Q: What is the arginine near the start of the target's chain?

A: It is a helix residue of archaeal ribonuclease P protein component 1, and its long, positively charged side chain faces a designed nanobody. All structures and binding outcomes here are computed predictions, with no assay behind them.

Q: The target reads: MQLNRKDVIRSELIGTTIKIVDSKNPSLIGNEGKIIDETKNSFKIAYNDKTKVVLKEQITFDIKFKNQTIRVDGKLFVGKPEDRIKK

The starting nanobody, numbered sequentially along its chain, reads: EVQLQASGGGLVQPGGSLRLSCAASGIDIDDYFMSWYRQAPGKQREVVATILKNLLLIYQDSVEGRFTISRDMAKNTVYLQMNSLKPEDTAVYFCNADLVSEPGVEYWGQGTQVTVSS

This is the structural model for those sequences.
Amino acid sequence: MQLNRKDVIRSELIGTTIKIVDSKNPSLIGNEGKIIDETKNSFKIAYNDKTKVVLKEQITFDIKFKNQTIRVDGKLFVGKPEDRIKK
Amino acid sequence: EVQLQASGGGLVQPGGSLRLSCAASGIDIDDYFMSWYRQAPGKQREVVATILKNLLLIYQDSVEGRFTISRDMAKNTVYLQMNSLKPEDTAVYFCNADLVSEPGVEYWGQGTQVTVSS
């Protein structure tokens, strides 16, 4: 049975730990935290004792999932889960 | 008729490099999850890397940092650059296209053999 690669883009990411690996805002690069809230255009990310709201379109981030590394351009997650697959 | 033509395999020593190519016809690769799978003798076929529109890249952890999946839209072609090859990378490699809009609509290429040994 093979892992379904499509589950990532159809899922809400709340509860997922991500690492920002690229951004036009270089102060975000290297930040690793848990997504605690998500809007159409943004993630709210918890880092230790702080939170930060980042625009999805401004970041590229990594997710670790089982024995895979998934690198995502945040533009792919703009919009609701049901709308993402159409693009 | 949909065709995925995989090429670029060969025999290399450990630490060597190869670049696999998957030239697609009959589909626009921009509409598909494009993947490389591999299968060693007696083992299950496993996904190695997947790309969607340069926006989503998925690597099996055993190849992350060593292999790079990429695309050339002008040639409708997907590549797998394989660096720092190890004997455990020895397998037949297959190109796969899986339609984003309709799960289960898949196409497979013929395999290309990669052998890593002294």

How do they meet?

A: The target's Arg5 contacts the binder's Tyr37, Thr50 and Asp98, among others. The binder's CDR2 and the framework after it pair backbone to backbone with the target's Asn67, Thr69, Arg71 and Asp73. Each design mutates the template, meaning the best binder so far.

Q: The binder's Leu55, in CDR2, bonds to the backbone of target Asp73 and packs against Asp73 and Leu76. Does Leu55Ser reduce predicted affinity?

A: Yes, it does, so the template stays. Serine keeps the backbone bond and the Leu76 contact but no longer packs on Asp73, probably because it covers less surface.

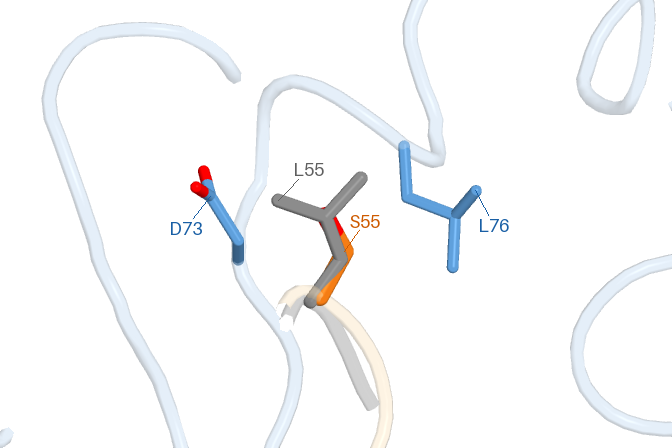
Leu55Ser beside target Asp73 and Leu76, with the old side chain gray, the new one orange and target residues blue. In every panel, a dashed line is a polar contact in that particular model; the text follows the consensus of the predictions, so the two can differ.

Q: Now Leu55Ser comes with Tyr59Trp and Pro103Tyr. Tyr59 pairs with the backbone of target Thr69, and Pro103, in CDR3, grazes target Arg10. Is complex formation favoured or disfavoured?

A: Favoured in the prediction, and this becomes the template. Trp59 adds packing on the target's Thr69 and Arg71, while Tyr103 lies against Lys6 and Arg10 and hydrogen-bonds to Asp7 and Arg10. The binder's Asp61 also gains a salt bridge to target Lys64. Since Ser55 loses on its own, one or both new aromatics presumably supply the gain.

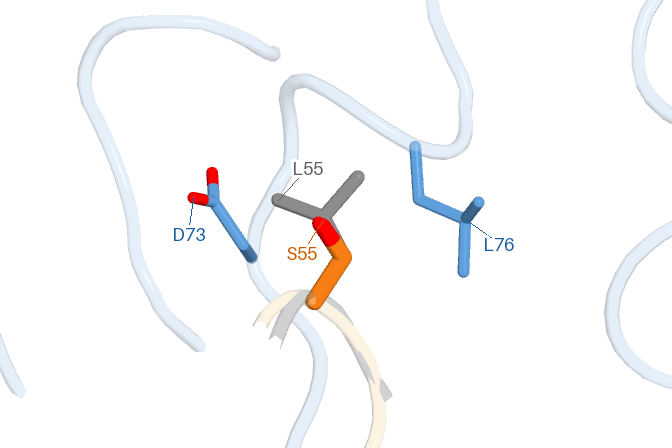
Leu55Ser with target Asp73 and Leu76.

Q: The binder's Ser35, in CDR1, hydrogen-bonds to target Arg5. Does Ser35Tyr weaken or strengthen the association?

A: It greatly weakens the modelled association. Tyrosine hardly reaches Arg5, and the binder's Tyr37, Ile58 and Asp98 lose their contacts with it too. The ring probably crowds the arginine out of its niche.

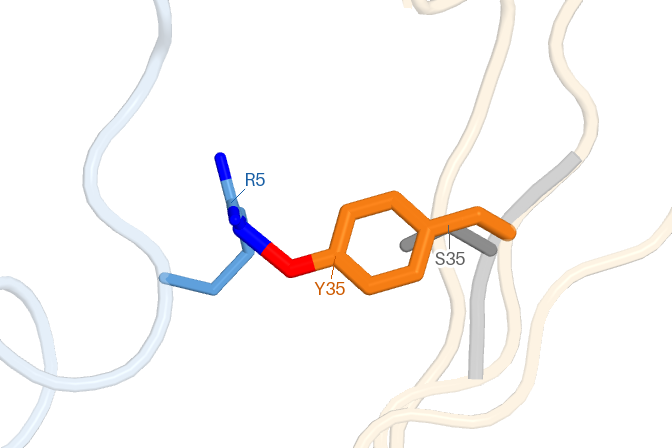
Ser35Tyr with target Arg5.

Q: The binder's Phe33 rests on target Arg5 and Lys6, Thr50 on Arg5, and Ser55 meets Asp73 and Leu76. Are Phe33Tyr, Thr50Gln and Ser55Pro together likely to harm binding?

A: Yes, severely: no reliable complex is predicted. Proline lacks the amide hydrogen used in backbone pairing, and glutamine could crowd Arg5, but the effects cannot be separated.

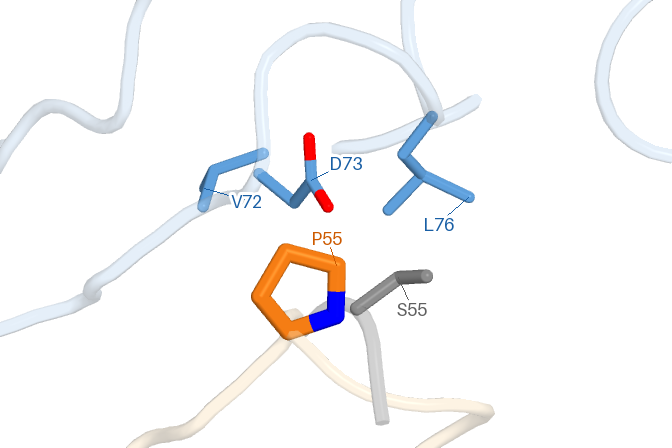
Ser55Pro, overlaid on the template's pose, with target Val72, Asp73 and Leu76.

Q: The binder's Trp59 covers target Thr69 and Arg71, and Tyr103 engages Lys6, Asp7 and Arg10. Where does Trp59Tyr with Tyr103Asp stand against the template?

A: Far behind in predicted binding, with no dependable placement. Both mutations shrink a packing surface, and aspartate may also be repelled by target Asp7.

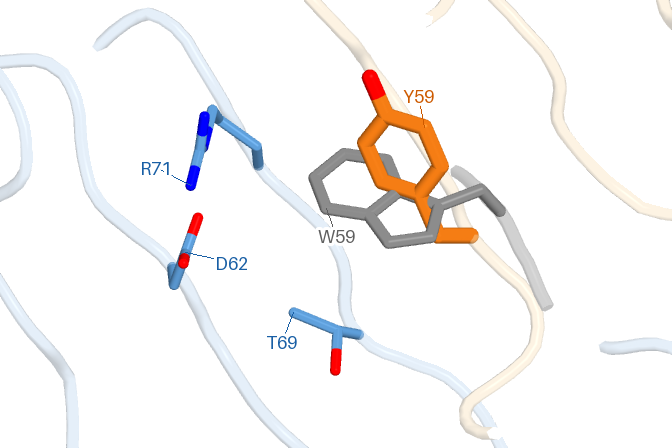
Trp59Tyr with target Asp62, Thr69 and Arg71.

Q: Take Trp59Val, at that same packing position, with Gly104Asn, where the binder's glycine just brushes target Lys6. Does the pair reduce affinity?

A: Yes, sharply, by prediction, and the binding mode becomes uncertain. Valine probably cannot cover what tryptophan does, though losing glycine's flexibility in CDR3 could also matter.

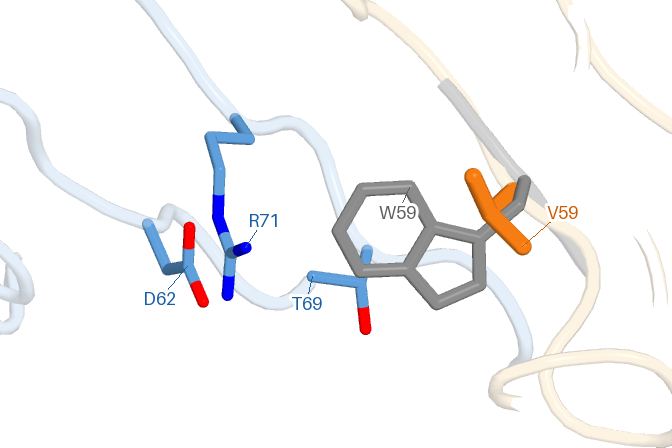
Trp59Val, overlaid on the template's pose, with target Asp62, Thr69 and Arg71.

Q: The binder's Phe33 lies against target Arg5 and Lys6. Is complex formation favoured or disfavoured by Phe33Val alone?

A: Strongly disfavoured, with no convincing complex computed. Arginine and lysine have long hydrocarbon stems that a flat ring can cover, and valine is likely too short for that.

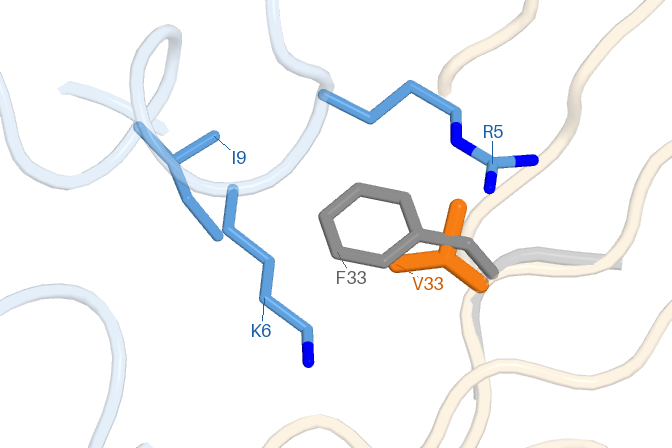
Phe33Val, overlaid on the template's pose, with target Arg5, Lys6 and Ile9.

Q: The binder's Leu57 pairs with the backbone of target Arg71, Val100 contacts Arg10 and Ile85, and Tyr103 meets Lys6, Asp7 and Arg10. Do Leu57Pro, Val100Ile and Tyr103Asn weaken or strengthen the association?

A: They are predicted to weaken it greatly, leaving no trustworthy arrangement. Proline in a paired strand is a natural suspect, but the other mutations may contribute.

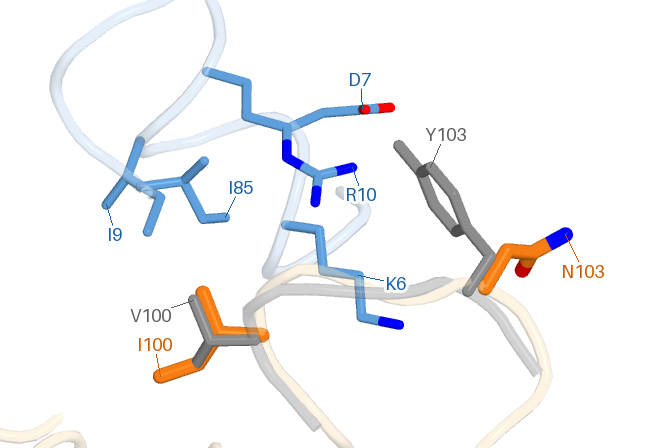
Tyr103Asn and Val100Ile, overlaid on the template's pose, with target Lys6, Asp7, Ile9, Arg10 and Ile85.

Q: The binder's Ser35 bonds to target Arg5, while Asn54, in CDR2, has no lasting target contact. Is Ser35Thr with Asn54Gln likely to be harmful?

A: No, it is predicted to be beneficial, and both enter the template. Thr35 keeps the Arg5 bond, Gln54 still makes no steady contact, and the binder's Val100 loses its bond to target Arg10. Threonine is small enough to suit the niche, but the contacts do not explain the gain.

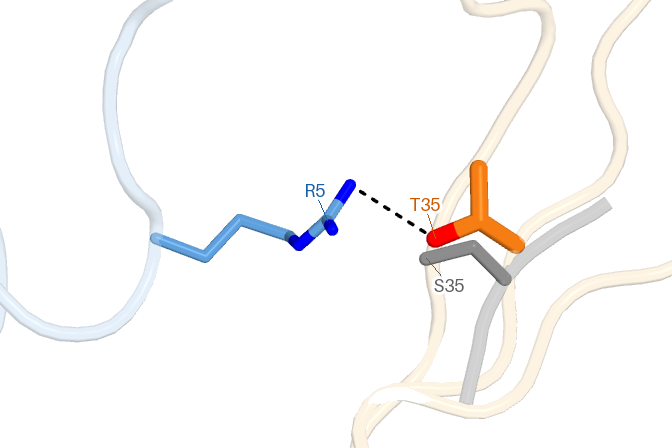
Ser35Thr with target Arg5.

Q: The binder's Leu57 pairs with target Arg71, Tyr103 bonds to Asp7 and Arg10, and Gly104 skims Lys6. Where does the design with Leu57Phe, Tyr103Phe and Gly104Asp stand?

A: About level in predicted binding, so the template is kept. Phe57 retains the backbone bond, Phe103 and Asp104 make only glancing contact, and the binder's Leu56 gains packing on target Val72. Tyr103's hydrogen bonds seem dispensable, unless another change compensates.

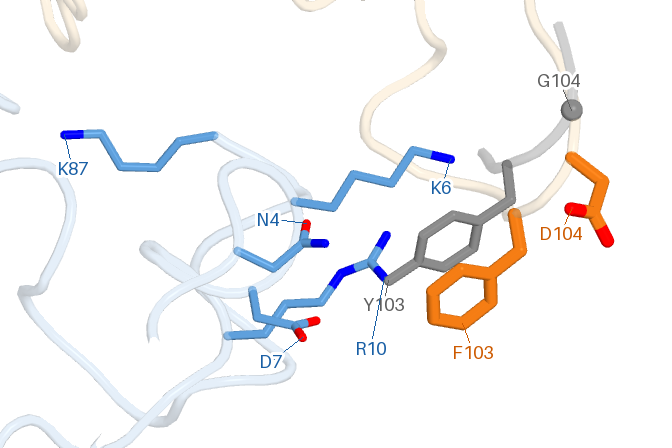
Tyr103Phe and Gly104Asp with target Asn4, Lys6, Asp7, Arg10 and Lys87.

Q: The binder's Phe33 covers target Arg5 and Lys6, Leu57 pairs with Arg71, and Ser101 has no stable contact. Do Phe33Lys, Leu57Ala and Ser101Trp reduce affinity?

A: Yes, predicted affinity falls steeply, and no clear docking emerges. Lys33 would replace a ring with a positive charge beside positive target residues, a plausible cause, though not an isolated one.

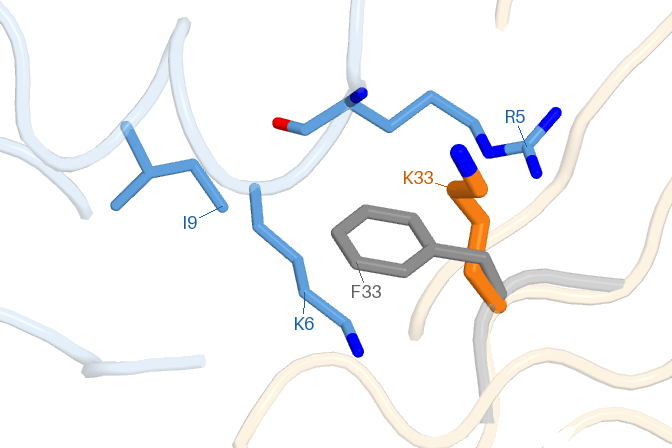
Phe33Lys, overlaid on the template's pose, with target Arg5, Lys6 and Ile9.

Q: The binder's Asp98, in CDR3, forms salt bridges with target Arg5 and Lys6. Is complex formation favoured or disfavoured by Asp98Leu?

A: The prediction favours it, and Leu98 joins the template. Leucine packs against both residues, and new hydrogen bonds link the binder's Asn96 to Arg5, Ser101 to Lys6 and Arg45 to Gln2. Covering the hydrocarbon stems may be worth more than salt bridges that require stripping water from a carboxylate.

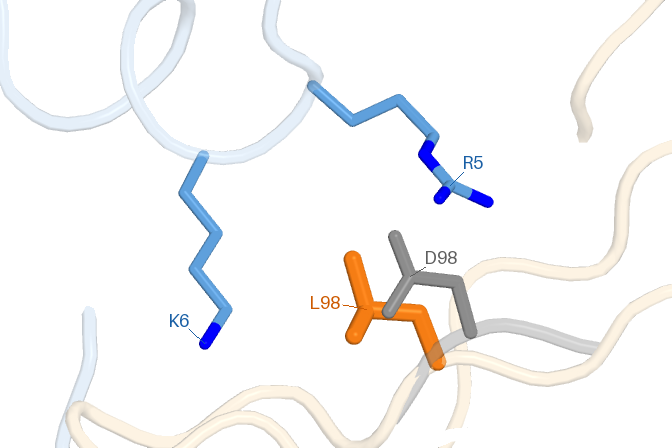
Asp98Leu with target Arg5 and Lys6.

Q: The binder's Ser101 now has a backbone hydrogen bond with target Lys6. Does Ser101Glu weaken or strengthen the association?

A: It weakens it in the model. The bond survives, so the contacts leave the loss unexplained. Glutamate gains no salt bridge despite the target's nearby lysines.

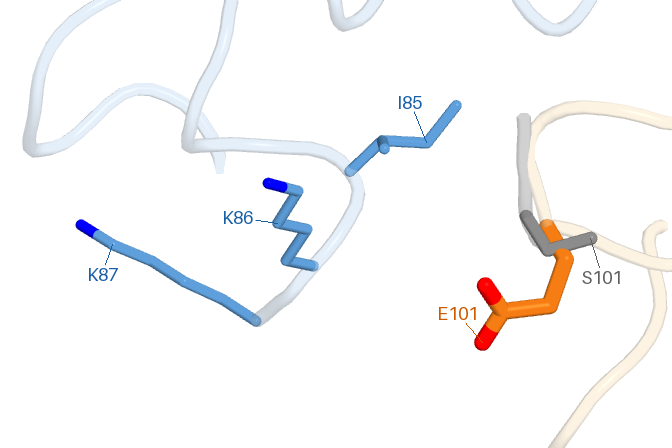
Ser101Glu with target Ile85, Lys86 and Lys87.

Q: The binder's Leu56 packs on target Val8 and Leu76, Ile58 on Leu3, Gln68 and Ile70, and Trp59 on Thr69 and Arg71. Are Leu56Asp, Ile58Asn and Trp59Gln likely to be harmful?

A: Yes, very harmful by prediction, with no credible complex. Polar groups would face a largely hydrophobic patch, probably shedding water for little return.

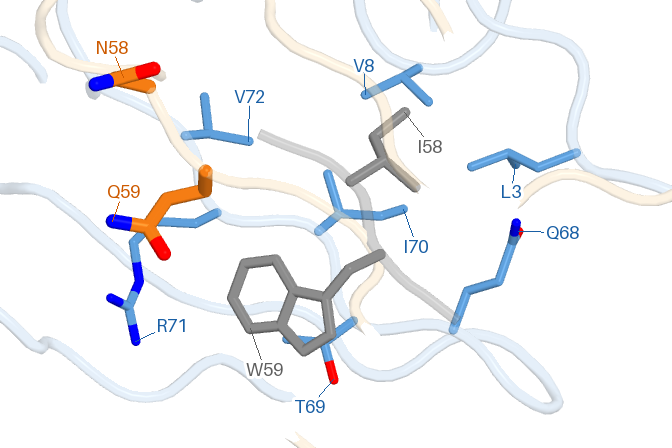
Ile58Asn and Trp59Gln, overlaid on the template's pose, with target Leu3, Val8 and Gln68 through Val72.

Q: The binder's Leu56 sits against target Val8 and Leu76, and Leu57 pairs with Arg71. Where does Leu56Ile with Leu57Met stand against the template?

A: Far behind in computed binding. Met57 keeps the backbone bond, while Ile56 holds Leu76 but trades Val8 for Ile9. Isoleucine's earlier branch may fit poorly, although so small a shift hardly explains so large a loss.

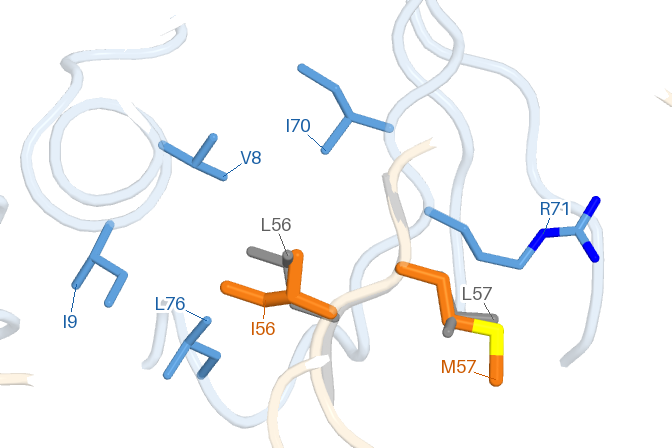
Leu56Ile and Leu57Met with target Val8, Ile9, Ile70, Arg71 and Leu76.

Q: The binder's Leu57 holds target Arg71 through the backbone. Does Leu57Gln alone reduce affinity?

A: No, predicted affinity is about the same, and the template keeps leucine. The backbone bond persists, suggesting that this side chain matters little. That points tentatively to Ile56 in the previous design.

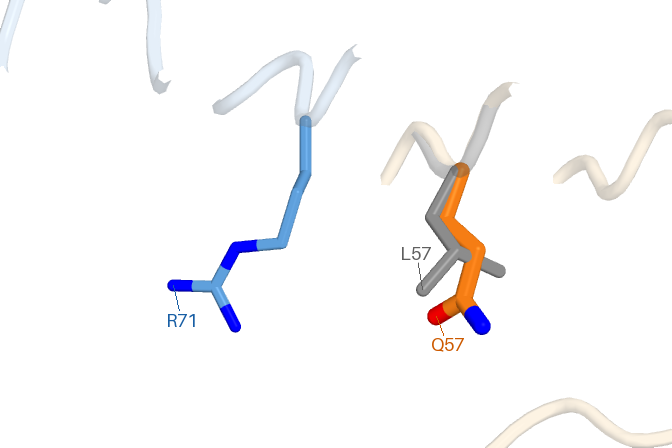
Leu57Gln with target Arg71.

Q: The binder's Thr35 and Asn96 both hydrogen-bond to target Arg5. Is complex formation favoured or disfavoured by Thr35Pro with Asn96Met?

A: Heavily disfavoured, and the predicted placement is unreliable. Neither replacement offers the arginine a side-chain oxygen, and proline may also distort the nanobody's strand.

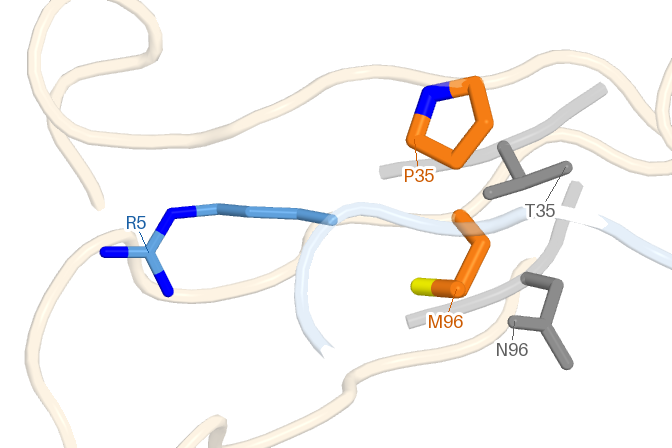
Thr35Pro and Asn96Met with target Arg5.

Q: The binder's Leu98 packs against target Arg5 and Lys6. Does Leu98Phe weaken or strengthen the association?

A: It weakens the predicted association. Phenylalanine touches both residues, but the binder's Tyr37 loses its bond to Arg5, and Ile58 loses target Leu3. The larger ring probably nudges the partners out of their best fit.

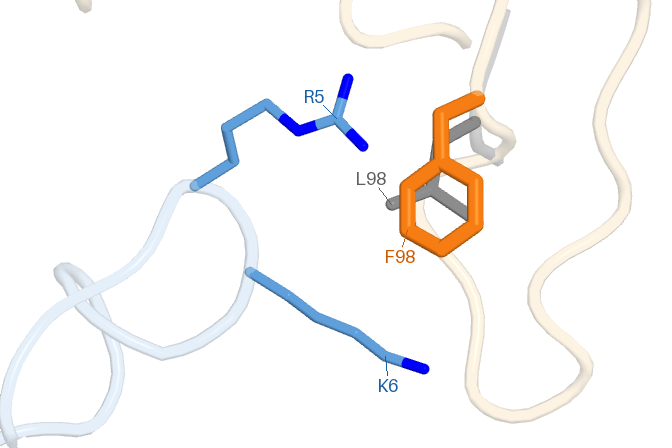
Leu98Phe with target Arg5 and Lys6.

Q: The binder's Phe33 now packs on target Arg5, Lys6 and Ile9, Leu57 pairs with Arg71, and Glu102 grazes Lys6 and Ile85. Are Phe33Val, Leu57Tyr and Glu102Trp likely to be harmful?

A: Yes, the predicted harm is large. Tyr57 keeps the backbone bond, but Val33 and Trp102 only skim the target, and the binder's Arg45, Thr50 and Leu56 each lose contact. Val33 is the likeliest cause, given its earlier result alone.

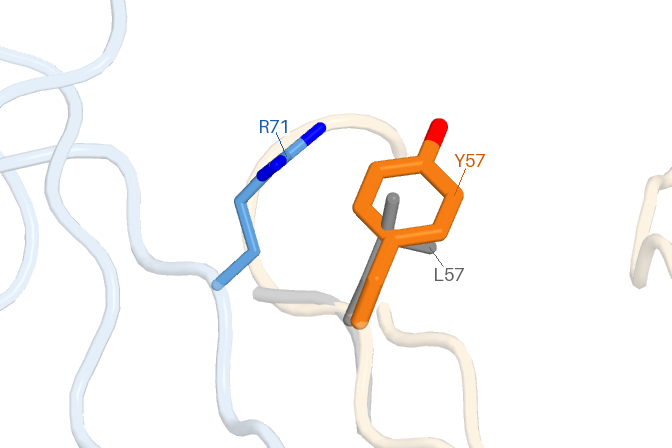
Leu57Tyr with target Arg71.

Q: Which design is best overall?

A: The template carrying Ser35Thr, Asn54Gln, Leu55Ser, Tyr59Trp, Asp98Leu and Pro103Tyr. It is predicted to bind far better than the start, with a confidently modelled interface.

Its sequence is: EVQLQASGGGLVQPGGSLRLSCAASGIDIDDYFMTWYRQAPGKQREVVATILKQSLLIWQDSVEGRFTISRDMAKNTVYLQMNSLKPEDTAVYFCNALLVSEYGVEYWGQGTQVTVSS

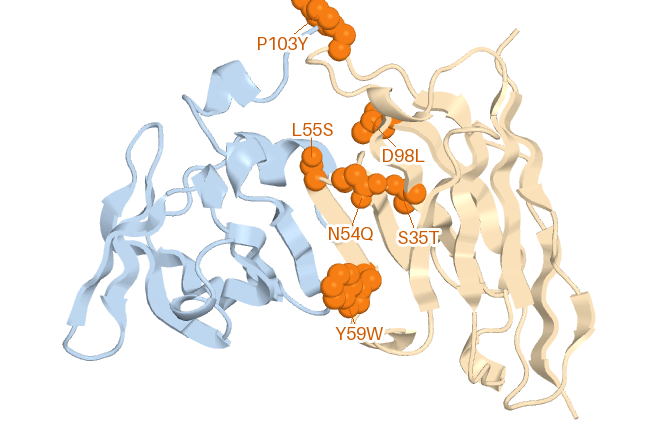
The final complex, with the target pale blue, the binder pale orange and side chains that differ from the start as orange spheres.

Q: What does this target want from a binder?

A: The predictions favour a close-fitting niche for the target's Arg5. The binder's Thr35, Tyr37 and Asn96 provide hydrogen bonds and Glu106 a salt bridge, while Phe33 and Leu98 pack against Arg5 and Lys6. Position 35 does best small and polar, 33 as phenylalanine, and 98 as leucine rather than aspartate or phenylalanine.

They also favour backbone pairing from binder positions 55, 57, 59 and 61 to the target's Asp73, Arg71, Thr69 and Asn67. Alongside it, the binder's Leu56 and Ile58 cover the hydrophobic patch, Trp59 lies over Thr69 and Arg71, and Asp61 and Glu64 meet the target's Lys64. Position 57 tolerates some variety, and Tyr103 has no firm contact in the final model.

The predictions argue against bulk at 35, a small residue at 33 and glutamate at 101. From combined mutations, they also warn against proline in the paired strand and polar replacements over the hydrophobic patch. Although the site is rich in positive charge, shape appears to matter more than added acidity.